The site on this thioesterase domain-containing protein from leotiomyceta posed a problem of mixed chemistry. Its mostly helical surface set nonpolar side chains among acidic and basic ones, so a binder had to cover hydrophobic groups while accommodating charges of both signs. Variants of an 82-residue helical minibinder were compared against it. All structures and outcomes described here were computed, and none was measured in the laboratory.

Target sequence: MSEPQDRARIKAVAAVQSIFDRYRILASKRPKHHVDFDRHVMEEIKLIDAGPEGSVTFELLIDEKYSNLNDVMHGGAAGVIFDMSTTTALGPLQKPGYWLFLGGVTRSLNISYLRAVPIGTTVRLRSWVVQHGRTMAMIRGEMTSLDGKIVYCTAEHHKVNIPMKPEHTGARLPWDDEMEKEAKEQAERTSAAKL

Starting binder sequence: MSISELVKELAKKIEKIFGKEGLDEFSDEEIREVAKELRKEIPDPAVREIAYGHLSKKSPKAADRVMKAAKRIEKEEKKRKQ

The two are predicted to dock like this:
């Protein structure tokens, strides 16, 4: 906990966790009959790790809710899973005006299906930001066995940054204050260094 | 310590503090005491955000109330220092 590398990793995990906390609070305020298409993924996915460079690792049980007719993961389910799992790799990069919360909107999401995922399989989802800027980000993802030896599918996600929607700002977290404080301190260091 | 081990330990602390149910029925004073205890047991804000994840999964409404109480406590502490 006191090592700089461990602190950076802990902060990255906290940044990703803030996305799930805000989602859960906002979802709890929706009418009881409201069903988000990705609700099951958002509620069931387990956050394992994250990196300050923009990376995240999850585990997810691919149970019957993800099945096609043949007892393997539906190709469309991979789309919903990767949409969220790659987007959250931007979580550690969040700062005011920069990839907040749900991380903008999808421009394209490309998935390669390499091996069927049998229902009952727990998969590892690893995502990493390849390139990011104010307007665009490119993130890669992979869905593998837990030990990483079997690659089931891979993804490439291109996103456009947009402002966080006003209706989402009502779920303010203590993390938001910490993120804003760090951004302010970084700006002050940058200004001081130029003097 | 691995992140998996950290999450396990935080889950145990959350269970100990909150018990198995009833958080949605806590008074504002009880919610404030929970926020105080979390701040005491987990002083690092980043680690505490991870701990809030366990709470929000269990009860998003209680998590929202606890987080708001935690912010009020932090403001009060900063005022005393200033």

## Trial 1: Met67 to Trp

Changing binder methionine 67 to tryptophan made predicted binding far weaker than that of the starting design. The methionine, on helix 4, had rested against target Asp21, Leu173 and Pro174. The variant could not be placed reliably on the target, possibly because the rigid indole was too bulky for that space. Methionine was kept.

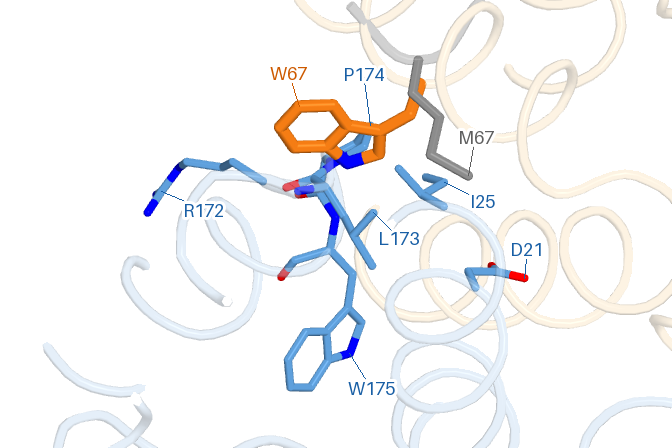
Methionine 67 (gray) to tryptophan (orange), laid onto the earlier design's pose, with target Asp21, Leu173 and Pro174 among the residues in blue. Here and below, any dashes link polar atoms that lie close in one sampled model; only those that persist from model to model count as bonds in the text.

## Trial 2: Glu49 to Leu

With binder glutamate 49 changed to leucine, the design scored above the start. The glutamate, on helix 3, had touched target Ala14, Ser18 and Trp175 while holding its negative charge near that of Asp21. Leucine kept Ala14 and Trp175 and reached target Pro174 and Glu178, with small shifts in contacts elsewhere. It probably both relieved repulsion and suited the nonpolar methyl group and rings around it. This variant became the best design so far.

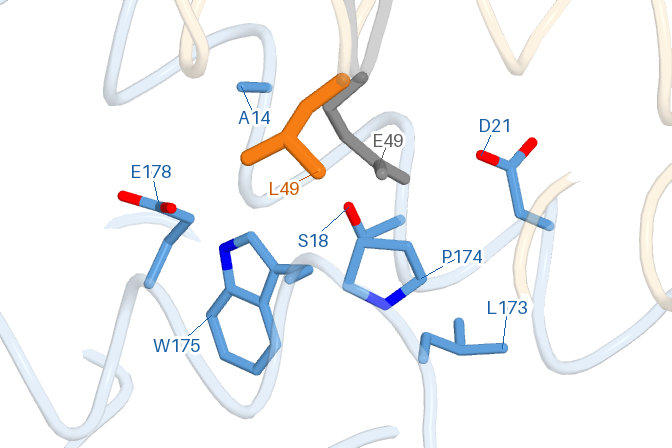
Glutamate 49 to leucine, with target Ala14, Asp21, Pro174, Trp175 and Glu178.

## Trial 3: Met67 to Ile

The mutation of binder methionine 67 to isoleucine scored far below the best design so far and was dropped. Methionine had lain against target Asp21 and Pro174, whereas the variant had no dependable binding geometry. The two side chains are similar in size and both nonpolar, which suggested that shape mattered: isoleucine branches next to the backbone and has less reach.

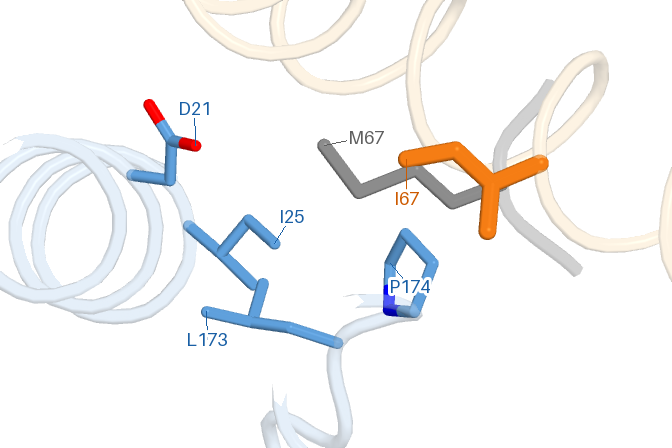
Methionine 67 to isoleucine, with target Asp21, Ile25, Leu173 and Pro174.

## Trial 4: Leu6 to Glu

Predicted binding was much weaker after mutation of binder leucine 6 to glutamate. The leucine, on helix 1, had only grazed target Ile10, yet the modelled complex became uncertain without it. So light a contact hardly explained the loss. A charge here may have been costly to shield from water, or may have disturbed the binder's own packing. Leucine stayed.

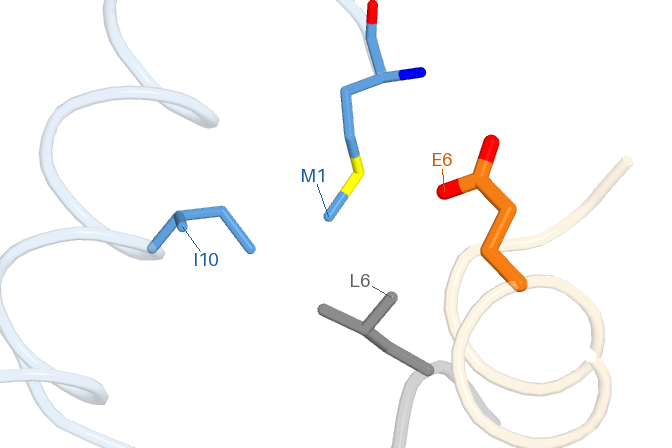
Leucine 6 to glutamate, superimposed on the earlier design's pose, with target Met1 and Ile10.

## Trial 5: Leu49 to Lys

Changing binder leucine 49 to lysine greatly weakened predicted binding, and leucine was retained. Its contacts with target Ala14, Pro174, Trp175 and Glu178 gave way to an unreliable placement. Although acidic target residues lay nearby, both a positive and a negative side chain had now fared worse than leucine, implying a preference for nonpolar character.

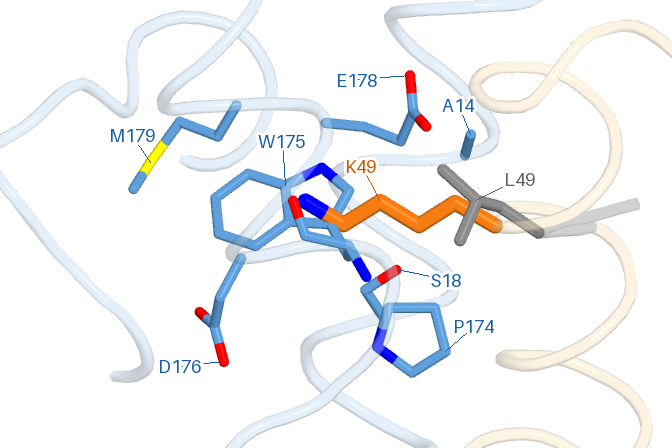
Leucine 49 to lysine, laid onto the earlier design's pose, with target Ala14, Pro174, Trp175 and Glu178.

## Trial 6: Lys71 to Arg

Changing binder lysine 71 to arginine strengthened predicted binding. Both residues, on helix 4, formed a salt bridge with target Asp177 and sat near the like charge of Arg172. Arginine also packed against target Arg172, Leu173 and Pro174, and this added contact from a longer, flat-ended side chain probably accounted for the gain, even as binder Pro60 lost touch with target Ile25. Arg71 was carried forward with Leu49.

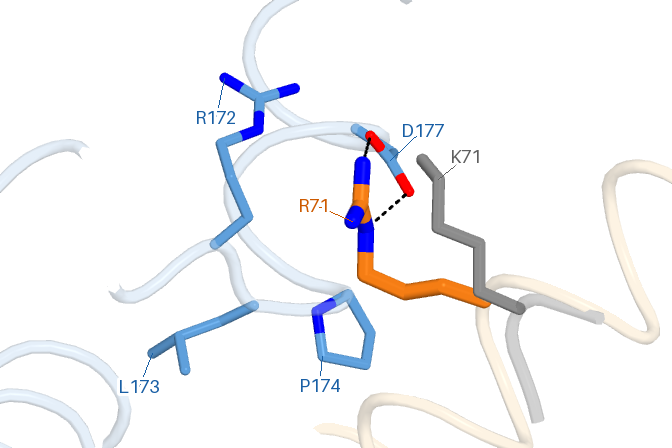
Lysine 71 to arginine, with target Arg172, Leu173, Pro174 and Asp177.

## Trial 7: Asp44 to Ala

The variant taking binder aspartate 44 to alanine scored far below the best design so far. From its loop, the aspartate had made a salt bridge with target Arg7, and with alanine no convincing complex emerged. The ion pair may have anchored this part of the interface, though aspartate could also have shaped the loop. It was kept.

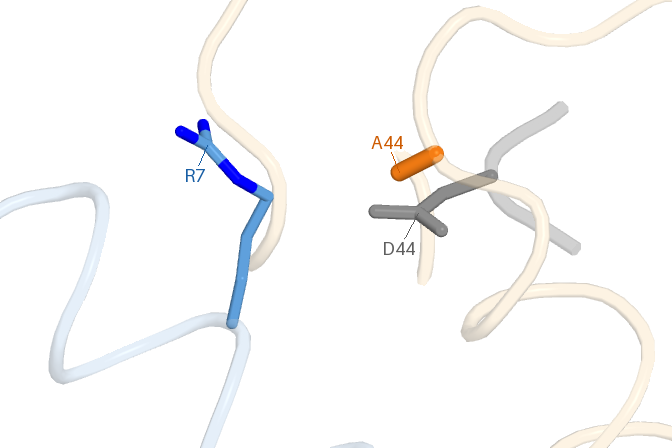
Aspartate 44 to alanine, with target Arg7.

## Trial 8: Met67 to Ile, with Arg71

Binder methionine 67 to isoleucine, now tried alongside Arg71, again gave far weaker predicted binding and was discarded. This time the contacts could be read. Isoleucine kept target Pro174 and touched Leu173 but lost Asp21, while binder Arg71 came away from Leu173 and Pro174. The branched residue seemed both to miss part of methionine's site and to unsettle its neighbour one helical turn away.

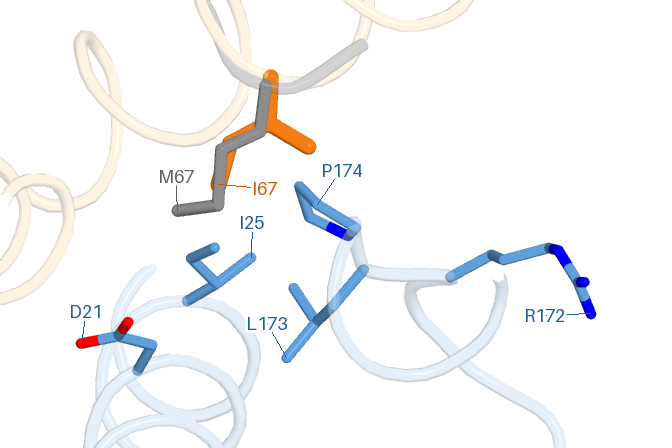
Methionine 67 to isoleucine, with target Asp21, Arg172, Leu173 and Pro174.

## Trial 9: Arg71 to Ile

Mutating binder arginine 71 to isoleucine left predicted binding about the same. Isoleucine preserved the packing against target Arg172, Leu173 and Pro174, while shedding both the salt bridge to Asp177 and the like charge beside Arg172. Those electrostatic changes may have cancelled, leaving packing as the likely advantage over lysine. Arginine remained.

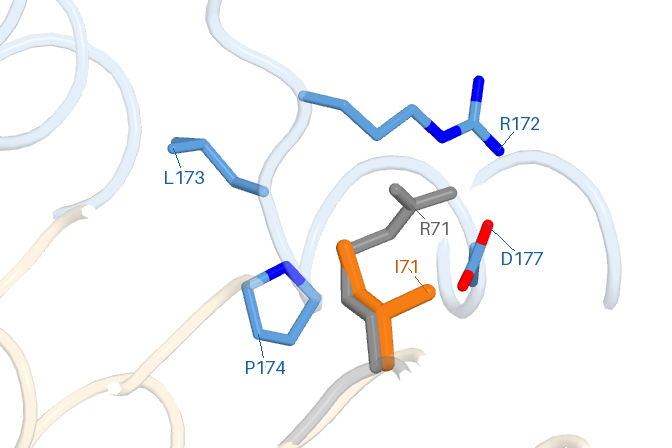
Arginine 71 to isoleucine, with target Arg172, Leu173, Pro174 and Asp177.

## Trial 10: Arg32 to Glu

With binder arginine 32 changed to glutamate, the variant scored roughly level with the best design so far and was not adopted. Neither side chain at this helix 2 position made lasting contact with the target, which probably explained why a charge reversal was tolerated.

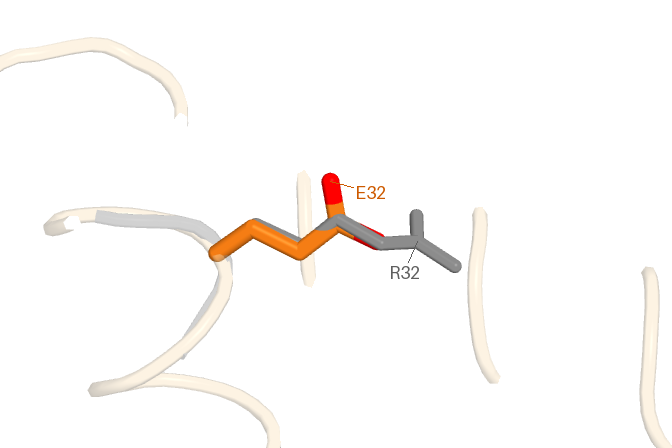
Arginine 32 to glutamate, with no target residue close enough to draw.

## Trial 11: Ser56 to Lys

Mutation of binder serine 56 to lysine made predicted binding much weaker. The serine, on helix 3, had fitted against target Asp21 and hydrogen-bonded to Asp21 and Arg24. The lysine variant found no well-defined position on the target. Lysine can pair with aspartate, but here it was probably too long and brought positive charge toward Arg24. Serine stayed.

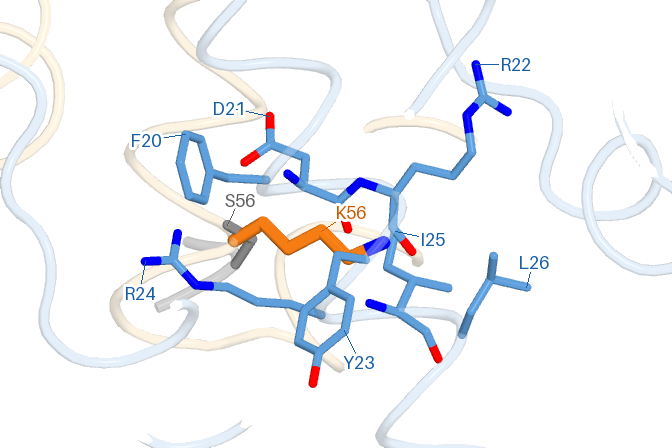
Serine 56 to lysine, superimposed on the earlier design's pose, with target Asp21, Arg24 and Ile25.

## Trial 12: Val34 to Lys

The mutation of binder valine 34 to lysine scored above the best design so far. Neither residue, on helix 2, engaged the target consistently. Elsewhere, binder Pro45 regained a contact with target Glu178 lost in trial 2, while binder Ile50 and Lys61 parted from target Ile10 and Ser28, respectively. These shifts did not clearly explain the gain. Lys34 was carried forward with Leu49 and Arg71.

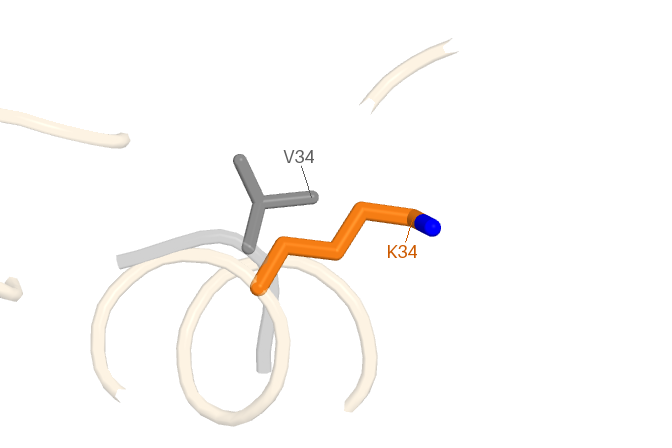
Valine 34 to lysine, with no target residue near enough to be shown.

## Trial 13: Ile3 to Val

Predicted binding was essentially unchanged by binder isoleucine 3 to valine. The shorter side chain on helix 1 still met target Val13 and Ile48 and also touched Asp49. Either branched nonpolar residue apparently served, and isoleucine was retained.

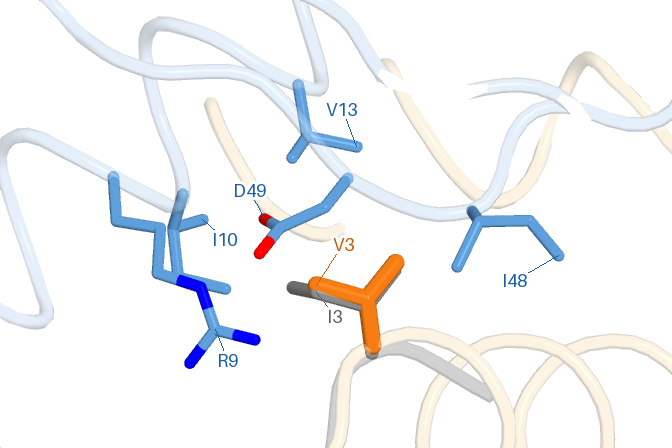
Isoleucine 3 to valine, with target Val13, Ile48 and Asp49.

## Trial 14: Ile50 to Phe

Changing binder isoleucine 50 to phenylalanine gave a variant that scored far below the best design so far. The ring, on helix 3, kept isoleucine's contacts with target Val13 and Ala14 and added Ile10, but binder Ile3 lost target Ile48. Extra bulk may have shifted the binder on the target helix, so that added local contact meant a poorer overall fit. The mutation was dropped.

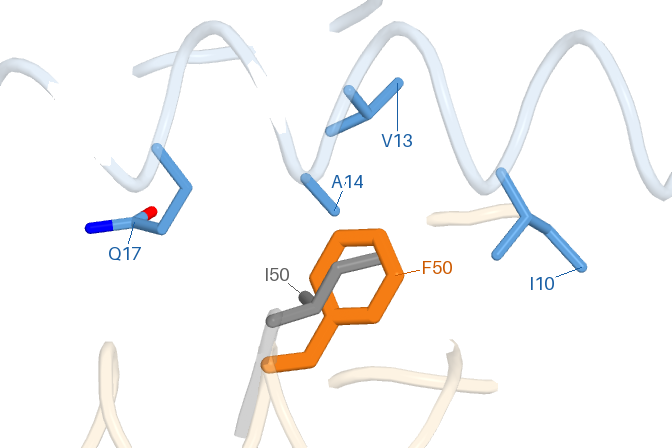
Isoleucine 50 to phenylalanine, with target Ile10, Val13, Ala14 and Gln17.

## Trial 15: Met67 to Trp, with Lys34, Leu49 and Arg71

In this background, binder methionine 67 to tryptophan once more made predicted binding far weaker. Tryptophan lay against target Arg172, Leu173 and Pro174 and gave up methionine's contact with Asp21. Binder Ser56 also lost its hydrogen bond and packing with Asp21, and Pro45 left target Glu178, while binder Leu6 and Val47 met target Ile10. The pattern suggested that the indole had tilted the binder away from Asp21. Methionine was kept.

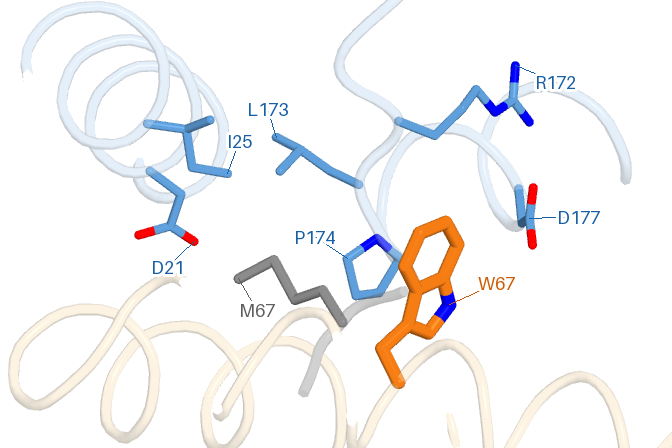
Methionine 67 to tryptophan, with target Asp21, Arg172, Leu173 and Pro174.

## The resulting design

The best design overall combined glutamate 49 to leucine, lysine 71 to arginine and valine 34 to lysine. It scored far above the start, and its interface was predicted with confidence.

Final binder sequence: MSISELVKELAKKIEKIFGKEGLDEFSDEEIREKAKELRKEIPDPAVRLIAYGHLSKKSPKAADRVMKAARRIEKEEKKRKQ

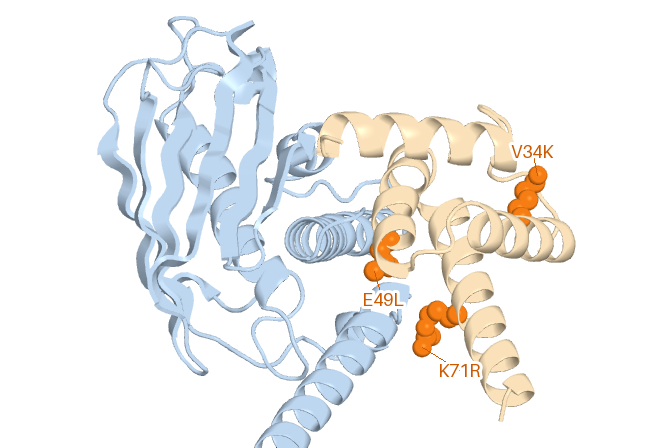
The whole final complex, with the target in pale blue, the binder in pale orange and the side chains that differ from the start as orange spheres.

## What the target asked of a binder

The predictions favored closely fitted nonpolar side chains of moderate size: leucine at binder position 49 against target Ala14, Pro174 and Trp175, isoleucine at 50 against Val13 and Ala14, and flexible methionine at 67 between Asp21 and Pro174. Binder position 71 did best with a residue that packed along target Arg172 to Pro174, whether arginine or isoleucine, and position 3 accepted isoleucine or valine.

The favored polar contacts were binder Asp44 paired with target Arg7, and the small binder Ser56 hydrogen-bonded to target Asp21 and Arg24. Away from the interface, lysine was preferred to valine at binder position 34, for reasons that remained unclear.

The changes to avoid, according to these predictions, were charge of either sign at binder position 49, glutamate at 6, loss of the carboxylate at 44, a long cationic side chain at 56, aromatic bulk at 50 or 67, and branching next to the backbone at 67.